# A nanobody against a lasso peptide chaperone, substitution by substitution

Our target is a lasso peptide biosynthesis PqqD family chaperone from Actinomycetes.

Target sequence: MFNFLRRSKRPVLTSASTEYGHVVLDESRGQYWHLNDSALQILQSLRDGGDRKTTADLLVSHYGISPESARHDVDVACKELEEVGLL

Starting nanobody, numbered sequentially like the target: QVQLVESGGGLVQAGGSLRLSCAASGSISSIIAVGWYRQAPGKQRELVAVITNTGSTWYADSVEGRSTISSDNAKNTVYLQLSSLKPEDTAVYYCNAAVYTGGGVLTFEQYWGQGTQVTVSS

Modelled complex:
């Protein structure tokens, strides 16, 4: 079952789990993508109004990675997600 | 490499039913989702339904309640059952497979079939 992602005045996205991560669907464009777990968490946090620092803090908390690695992962994901119109 | 072949289209009366098939071959072990799209003349292609490799399904509002997407893993085939067909369901229906590629943020690649025509008459 697909679940709604939270949004801040953005098109509605829904997501569902797969064996290797998550399918994310943009109903308005009729497109879907596959994201790993951390990419989905980053997407969800930023769409809920979080900033990059807060999002990195969530990754540190959830995955136990270094703040430097978390910030890097957030920066990379943000760029790629913006390029395809998910942010 | 994944090859997709759709079948099951045809001419059907309004109110009738059809089952579309999407048979996958090639390097299919990493297929993580299969989607059905359709495109009517003069309109943009639209996503109709999706099934993931964990069995989650999604349906567009235009077909929800009148369609079922399912899979038969023994035959490497995904089905779209359409019922209560309407003239506005007339379109070419395309199968799409998403294949997991690993690494990175966007972790997939997509493959498309050639399409099967569905024509619903009044």
């Amino acid at each position: 079952m697909f679940n709604f992602l939270r949004r801040s005045k953005r098109p509605v996205l829904t997501s569902a789990s797969t064996e290797y991560g998550h399918v994310v669907l943009d109903e308005s464009r009729g497109q879907y993508w596959h994201l790993n777990d951390s990419a989905l968490q980053i997407l969800q946090s930023l769409r809920d109004g979080g900033d990059r620092k807060t999002t990195a803090d969530l990754l540190v908390s959830h995955y136990g990675i270094s703040p430097e690695s978390a910030r890097h992962d957030v920066d990379v994901a943000c760029k790629e997600l913006e390029e395809v119109g998910l942010l | 490499q994944v090859q997709l072949v759709e079948s099951g289209g045809g001419l059907v009366q309004a109110g009738g039913s059809l089952r579309l098939s999407c048979a996958a071959s090639g390097s299919i072990s990493s297929i993580i989702a299969v989607g059905w799209y359709r495109q009517a003349p003069g309109k943009q292609r639209e996503l109709v339904a999706v099934i993931t490799n964990t069995g989650s399904t999604w349906y567009a509002d235009s077909v929800e309640g009148r369609s079922t997407i399912s899979s038969d893993n023994a035959k490497n085939t995904v089905y779209l059952q359409l019922s209560s067909l309407k003239p506005e369901d007339t379109a070419v229906y395309y199968c799409n497979a998403a294949v997991y590629t690993g690494g990175g943020v966007l972790t997939f690649e997509q493959y498309w079939g050639q399409g099967t025509q569905v024509t619903v008459s009044s």

Every structure here is a prediction, and computation, not measurement, decides whether a substitution strengthens binding, weakens it or leaves it alone.

## Trial 1: V50I/W58L/T107I

We begin with V50I/W58L/T107I, which underperforms the starting nanobody in silico. In the binder's CDR2, W58 lies against the target's F2, L25 and E27 and hydrogen-bonds to E27. Leucine trades all that for the target's S15 and A16, while the binder's D61 ends up near E27, acid beside acid. Binder position 50 still touches target Y32, and 107, in CDR3, keeps its backbone hydrogen bond with target H34. We may suspect the missing tryptophan, but this trial cannot isolate it. The starting sequence remains our working design.

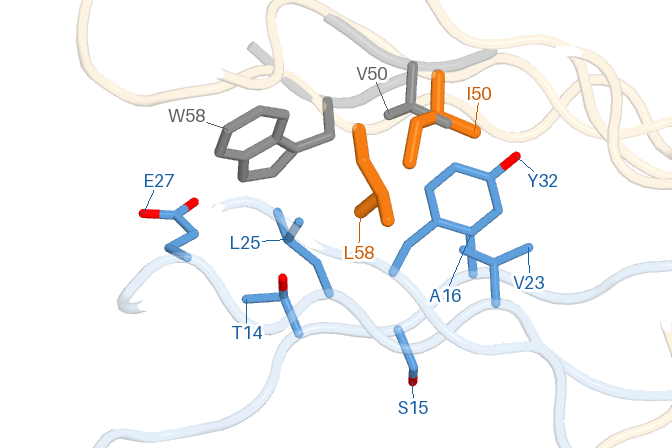
W58L and V50I near the target's S15, A16, L25, E27 and Y32, with old side chains gray, new ones orange and target residues blue. Each close-up shows one of several predicted models, with close polar atoms joined by dashes; the text follows the consensus of the predictions, so the two can differ.

## Trial 2: N53K/L106I/F108G

N53K/L106I/F108G leaves predicted stability about unchanged, so we keep the working design. In CDR2, lysine gives up the hydrogen bonds from N53 to the target's E19. In CDR3, I106 still meets the target's L35 and V84, but neither it nor G108 rests against W33. Meanwhile, the backbones of binder residues G35 and N96 gain hydrogen bonds to target Y32, which may offset the losses.

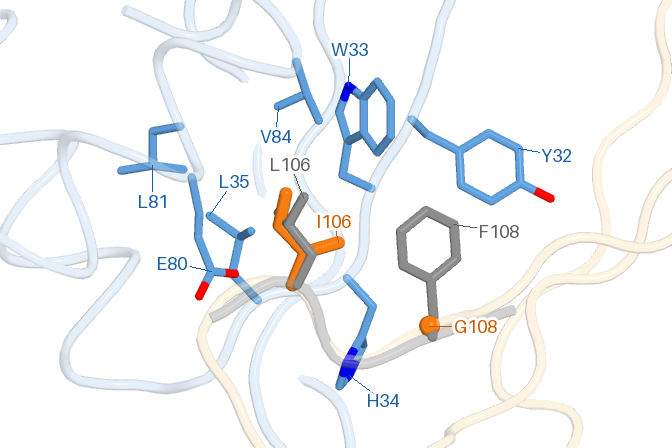
L106I and F108G beside the target's W33, H34, L35 and V84.

## Trial 3: T52V/N96Y/F108I

T52V/N96Y/F108I is predicted to destabilize the complex severely and is dropped. Beforehand, T52 in CDR2 touches the target's T18 and V23. In CDR3, N96 hydrogen-bonds to target Y32, and F108 covers target W33 and H34. Afterward, the nanobody cannot be placed reliably on the target, so we have no new contacts to read and cannot say which substitution is responsible.

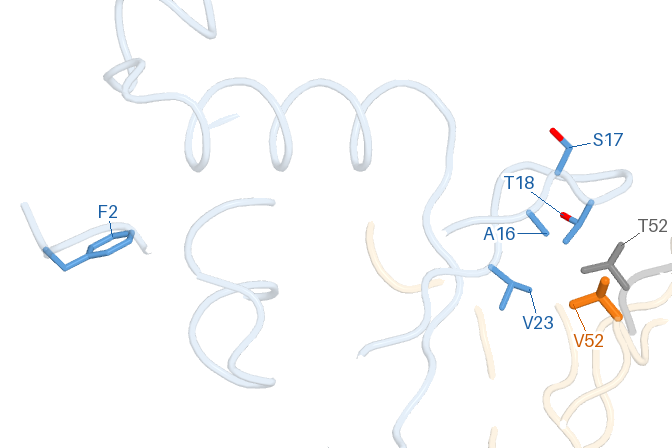
T52V with the target's F2, S17, T18 and V23.

## Trial 4: A98L

A98L, in CDR3, outperforms the working design in silico. Alanine's methyl group reaches only the target's Y32, whereas leucine extends to W33 as well. The binder's G35 and N96 also gain backbone hydrogen bonds to Y32, and N96 settles against that tyrosine. The longer hydrophobic side chain plausibly fills spare room beside these aromatic residues. We carry A98L forward.

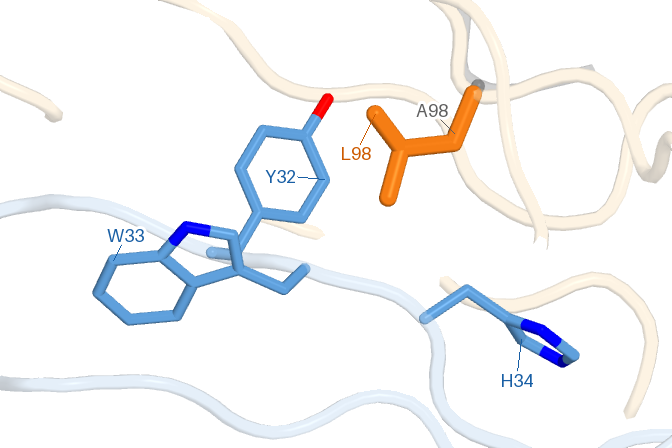
A98L next to the target's Y32, W33 and H34.

## Trial 5: F108M

With F108M, the complex is predicted to be about as stable as before. Methionine lies against the target's W33 and H34 just as phenylalanine does, and the neighboring binder residue T107 adds a backbone hydrogen bond to H34. A flexible nonpolar chain can apparently stand in for the ring at this CDR3 position. With no clear gain, F108 stays.

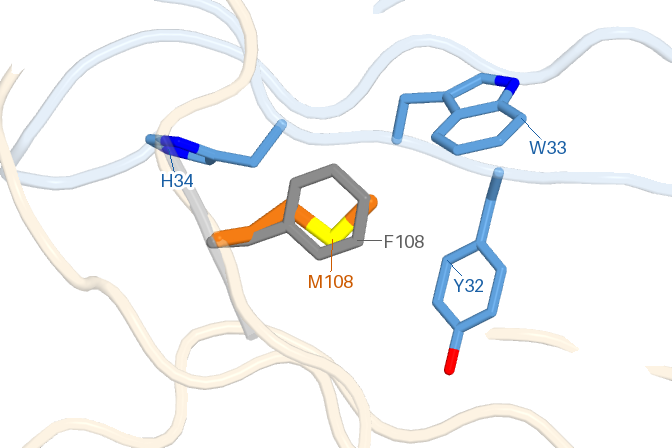
F108M alongside the target's Y32, W33 and H34.

## Trial 6: V105A

V105A is predicted to stabilize the complex. This CDR3 valine leans on the target's helical residues A77, E80 and L81. Alanine lets go of L81, but its backbone now hydrogen-bonds to E80 and to the backbone of target N36. The binder's L106 also comes against E80 and forms its own backbone hydrogen bond there. A smaller side chain seems to let the main chain move into bonding range. V105A joins the working design.

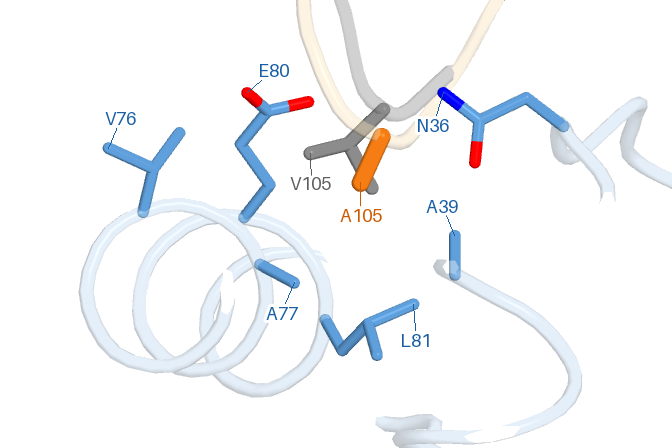
V105A among the target's N36, A77, E80 and L81.

## Trial 7: T107N

T107N performs on a par with the working design in silico. Asparagine preserves the backbone pairing with the target's H34 and a side-chain hydrogen bond to it, while losing threonine's other bonds to that residue. It also touches target N36, and the binder's Y100 slips off H34. These exchanges appear to balance, and we keep threonine.

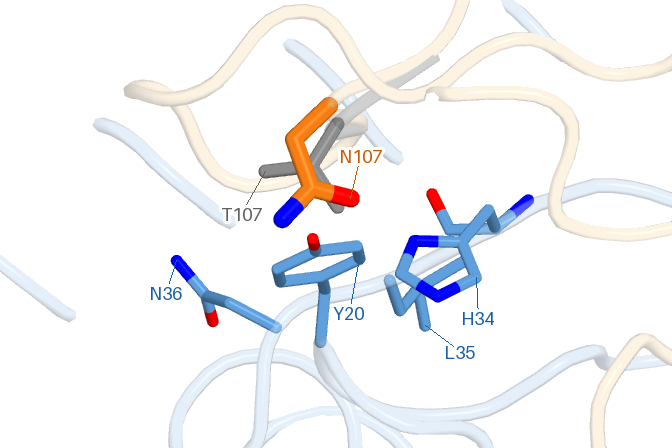
T107N near the target's Y20, H34, L35 and N36.

## Trial 8: L106Y

L106Y underperforms by a wide margin in silico. The CDR3 leucine nestles among the target's L35, E80 and V84. Tyrosine leaves V84, reaches A39, A77 and L81, and hydrogen-bonds to E80 and the backbone of A77. That sounds attractive, but the backbone bond from 106 to E80 disappears, as does the contact between binder L47 and target Y32. Perhaps the bulky ring fits only by shifting the binder. Leucine stays.

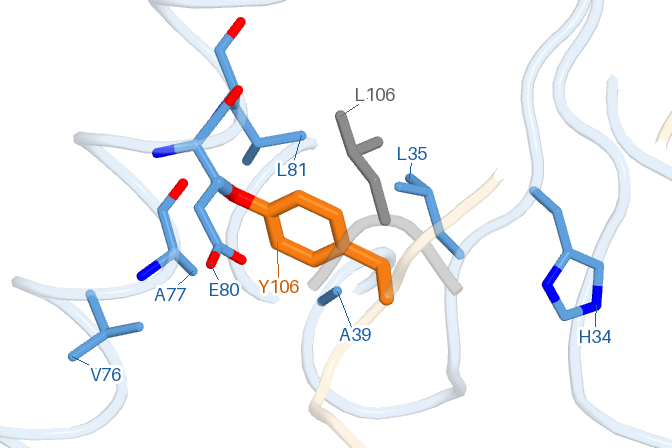
L106Y amid the target's L35, A39, A77, E80 and L81.

## Trial 9: W58I

W58I is predicted to destabilize the complex greatly. Here we see position 58 changed alone. Isoleucine keeps the target's L25 and picks up T14 and A16, but it has no counterpart to the indole NH, and both the contact and the hydrogen bond with target E27 vanish. As in trial 1, the binder's D61 comes close to E27. Replacing that glutamate's bonding partner with a nearby negative charge is a likely cost, and we retain W58.

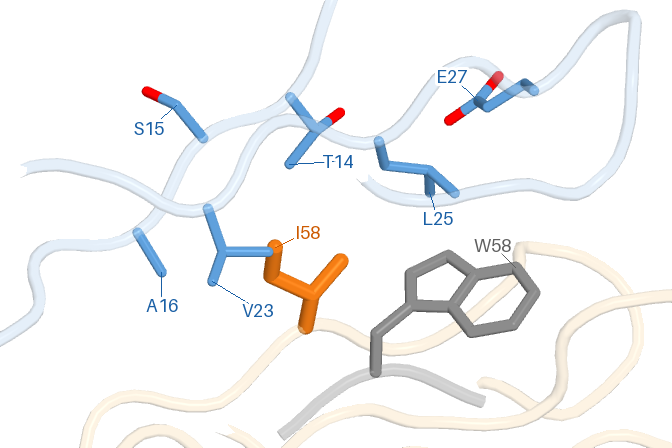
W58I with the target's T14, A16, L25 and E27.

## Trial 10: L106N

A large predicted destabilization follows from L106N. Where leucine sits snugly against the target's L35, E80 and V84, asparagine only grazes the surface. The binder's A105 also loses its backbone pairing with target N36, and L98 parts from target W33. An amide is close to leucine in size, but it is probably too polar for this largely hydrophobic patch. We discard it.

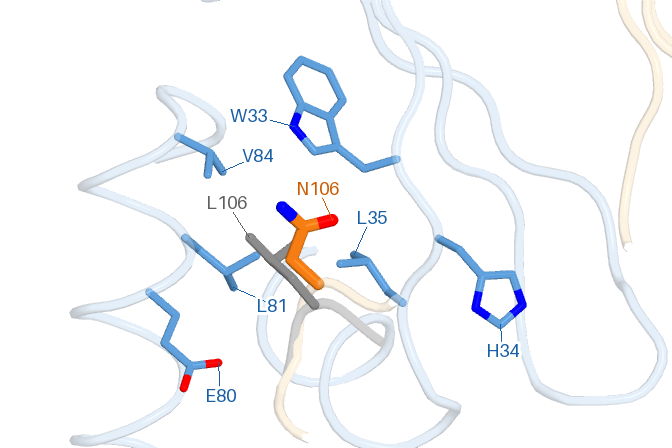
L106N beside the target's W33, L35, E80 and V84.

## Trial 11: V50Y/Y100V/T107D

Together, V50Y/Y100V/T107D underperform heavily in silico, and none is kept. In CDR2, Y50 spreads beyond target Y32 to V23 and L25. In CDR3, V100 retains the target's Y20 and H34, and D107 keeps some of the hydrogen bonds to H34. Elsewhere, the binder's T52, N96 and L98 lose their packing against the target's V23, Y32 and W33, respectively. Crowding by the tyrosine or partial burial of the aspartate could be responsible, but we cannot separate the substitutions.

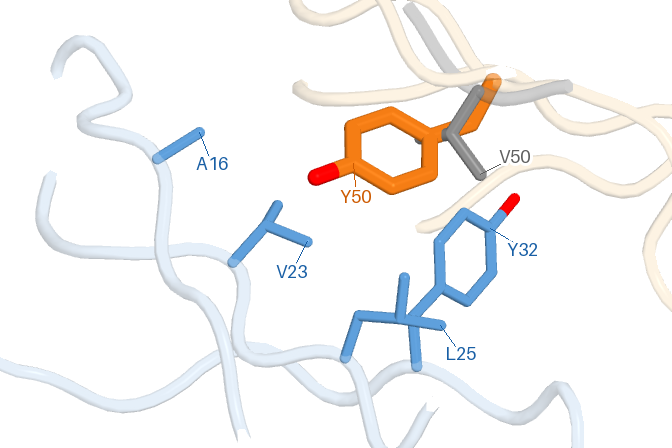
V50Y near the target's A16, V23, L25 and Y32.

## Trial 12: L106K

L106K is predicted to destabilize the complex sharply. The backbone hydrogen bond to the target's E80 survives, but leucine's close fit with L35, E80 and V84 is gone. You might expect lysine to form a salt bridge with that glutamate, yet none appears. As with asparagine, the loss of hydrophobic contact is the likely explanation, and the working design keeps L106.

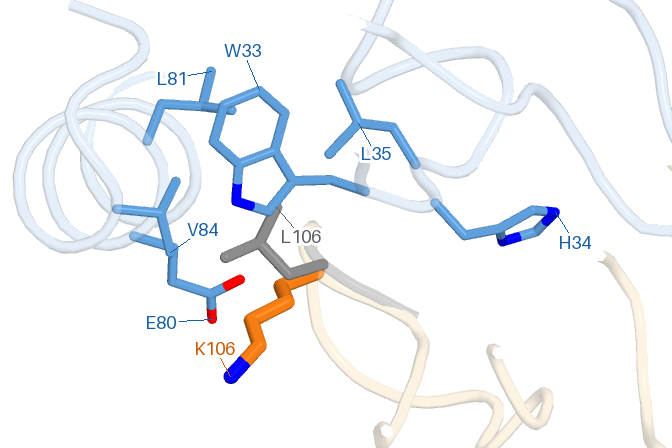
L106K with the target's L35, E80, L81 and V84.

## Trial 13: G35M

In silico, G35M markedly underperforms the working design. This CDR1 glycine hydrogen-bonds through its backbone to the target's Y32. Methionine replaces that bond with side-chain contact, and the binder's L47 and V50 both lose touch with the tyrosine. Glycine probably provides the space that Y32 occupies, so a side chain here disturbs how the ring sits. We keep G35.

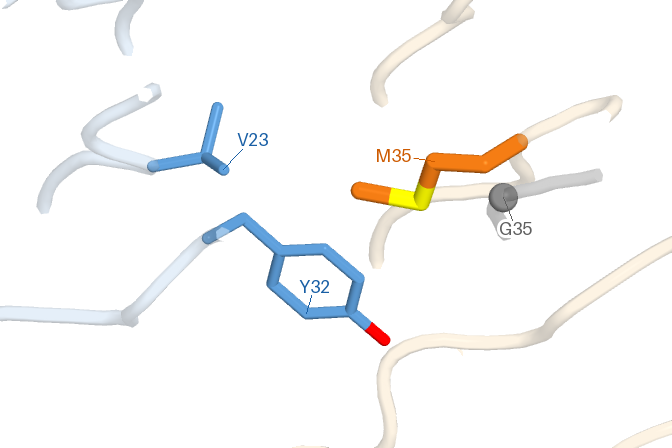
G35M next to the target's V23 and Y32.

## Trial 14: I32V

I32V, in the binder's CDR1, is predicted to stabilize the complex. Although valine is a carbon shorter, it retains the target's Y20 and H34 and adds T18. Over in CDR3, T107 gains contact with target N36. Trimming the side chain may allow the surfaces to sit closer together. We take I32V into the working design.

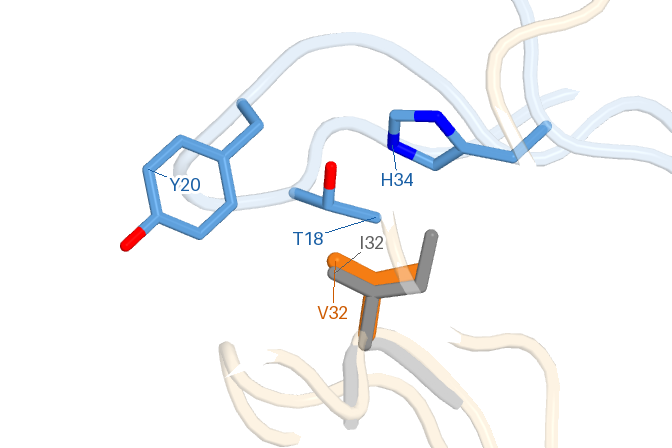
I32V among the target's T18, Y20 and H34.

## Trial 15: A105D

A105D underperforms in silico. Aspartate maintains the backbone pairing with the target's N36 and reaches A39, but it places a negative charge beside E80. The backbones of binder residues 105 and 106 both lose their hydrogen bonds to that glutamate, the very bonds that arrive with alanine in trial 6. Repulsion and added bulk may each push the loop away. Alanine remains.

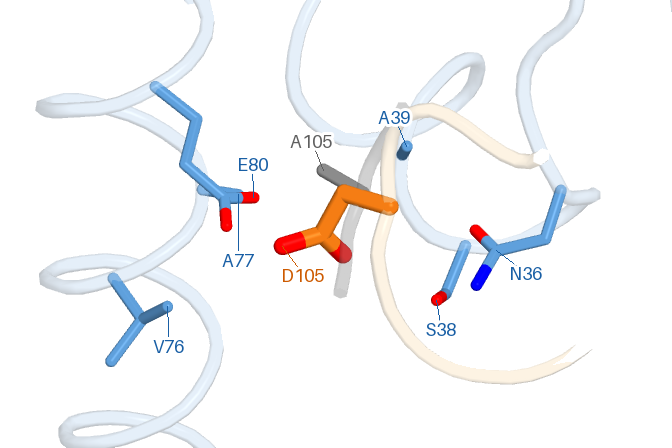
A105D near the target's N36, A39, A77 and E80.

## Trial 16: T107V

T107V makes little difference to predicted stability. Valine has threonine's shape without its hydroxyl, so the side-chain hydrogen bonds to the target's H34 and N36 give way to nonpolar contact along H34, L35 and N36. The bonds from the binder's backbone to H34 persist, which suggests that the main chain matters more here than the hydroxyl. The working design is unchanged.

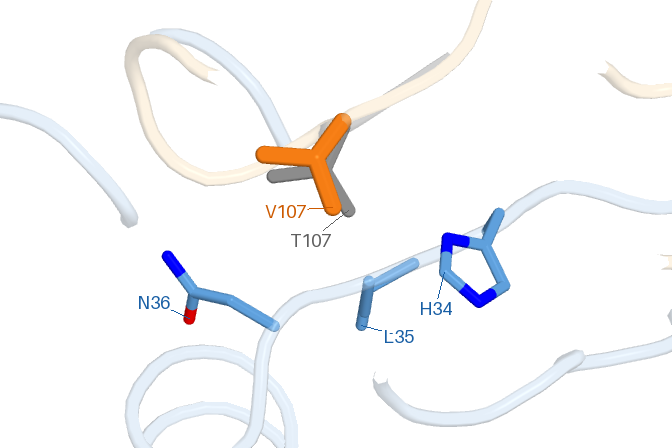
T107V alongside the target's H34, L35 and N36.

## Trial 17: L98I

L98I is predicted to destabilize the complex substantially. Isoleucine still touches the target's Y32 but no longer reaches W33, and the binder's T107 loses a backbone hydrogen bond to target H34 along with its hold on N36. These side chains are isomers, so shape is the likely issue: branching next to the backbone may both shorten the useful reach and disturb CDR3. We stay with leucine.

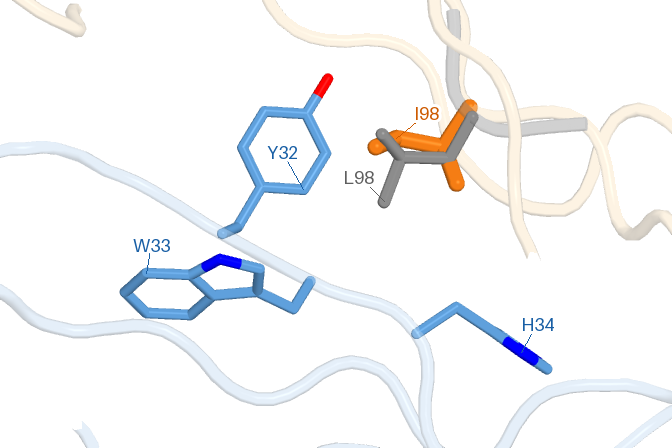
L98I beside the target's Y32, W33 and H34.

## Trial 18: N53D/G103D/T107N

N53D/G103D/T107N outperforms the working design in silico. In CDR2, D53 keeps the hydrogen bond to the backbone of target E19 and now rests against T18 and E19, despite sharing the glutamate's charge. In CDR3, D103 has no lasting target contact, just like the glycine before it. N107 keeps its backbone pairing and a side-chain bond with target H34, while the binder's Y100 again leaves that histidine.

The contacts do not really explain the gain. T107N alone is neutral in trial 7, but that is on an earlier working design, so we credit the combination and carry all three forward.

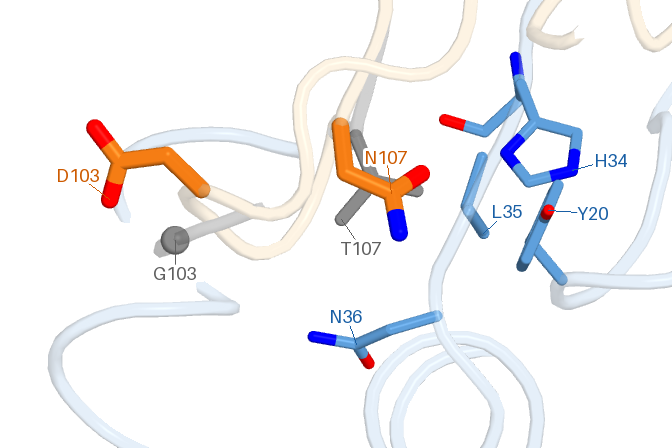
T107N and G103D with the target's Y20, H34, L35 and N36.

## Trial 19: G35L

G35L underperforms drastically in silico and is set aside. Like methionine, leucine touches the target's Y32 at the expense of glycine's backbone hydrogen bond. The binder's V32, V50 and T52 lose the target's H34, Y32 and V23, respectively, and new contacts from binder L98 and Y100 evidently do not compensate. Once more, bulk here seems to intrude on the tyrosine's space.

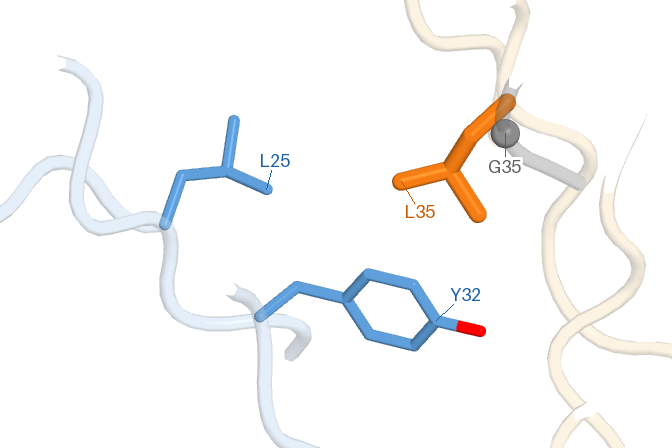
G35L near the target's L25 and Y32.

## The final design: I32V/N53D/A98L/G103D/V105A/T107N

Our best design is the one from trial 18. It far outperforms the starting nanobody in silico, and its interface is predicted with confidence.

Final sequence: QVQLVESGGGLVQAGGSLRLSCAASGSISSIVAVGWYRQAPGKQRELVAVITDTGSTWYADSVEGRSTISSDNAKNTVYLQLSSLKPEDTAVYYCNALVYTGDGALNFEQYWGQGTQVTVSS

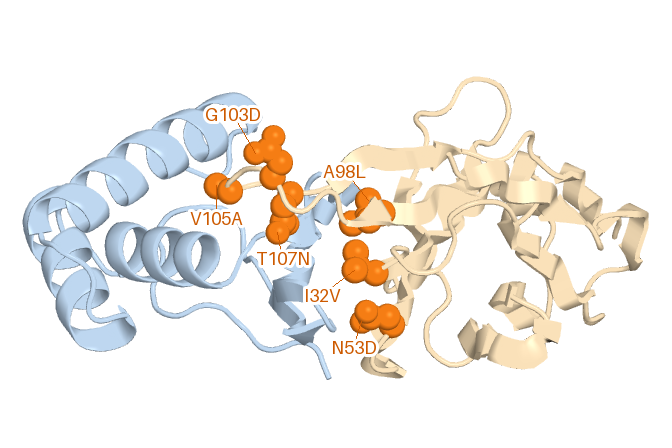
The whole final complex, with the target pale blue, the binder pale orange and the side chains that differ from the start as orange spheres.

## What this target wants from a binder

The predictions favor a binder built around the target's strand residues Y32, W33 and H34. The binder's Y37, V50 and N96 surround the tyrosine, with glycine at 35 apparently leaving it room. Leucine at 98 spans Y32 and W33 as neither alanine nor isoleucine does, and valine at binder position 32 suits the target's T18, Y20 and H34.

In CDR2, they favor tryptophan at 58, which offers a broad surface to target L25 and a hydrogen bond to E27. In CDR3, they favor a small, uncharged alanine at 105, whose backbone bonds to target N36 and E80, followed by a medium-sized aliphatic residue at 106 against target L35 and V84. Leucine is best supported there, with isoleucine tolerated in one combination.

Other binder positions look more forgiving. Threonine, asparagine and valine all serve at 107, where the backbone pairs with target H34, and methionine can replace phenylalanine at 108. The aspartates at 53 and 103 are supported only together with N107.

Finally, the predictions argue against bulk at binder position 35, losing the tryptophan at 58, isoleucine at 98, an acid at 105, and polar, charged or large aromatic side chains at 106. They favor side chains that fit the available space while leaving the backbone free to hydrogen-bond with the target.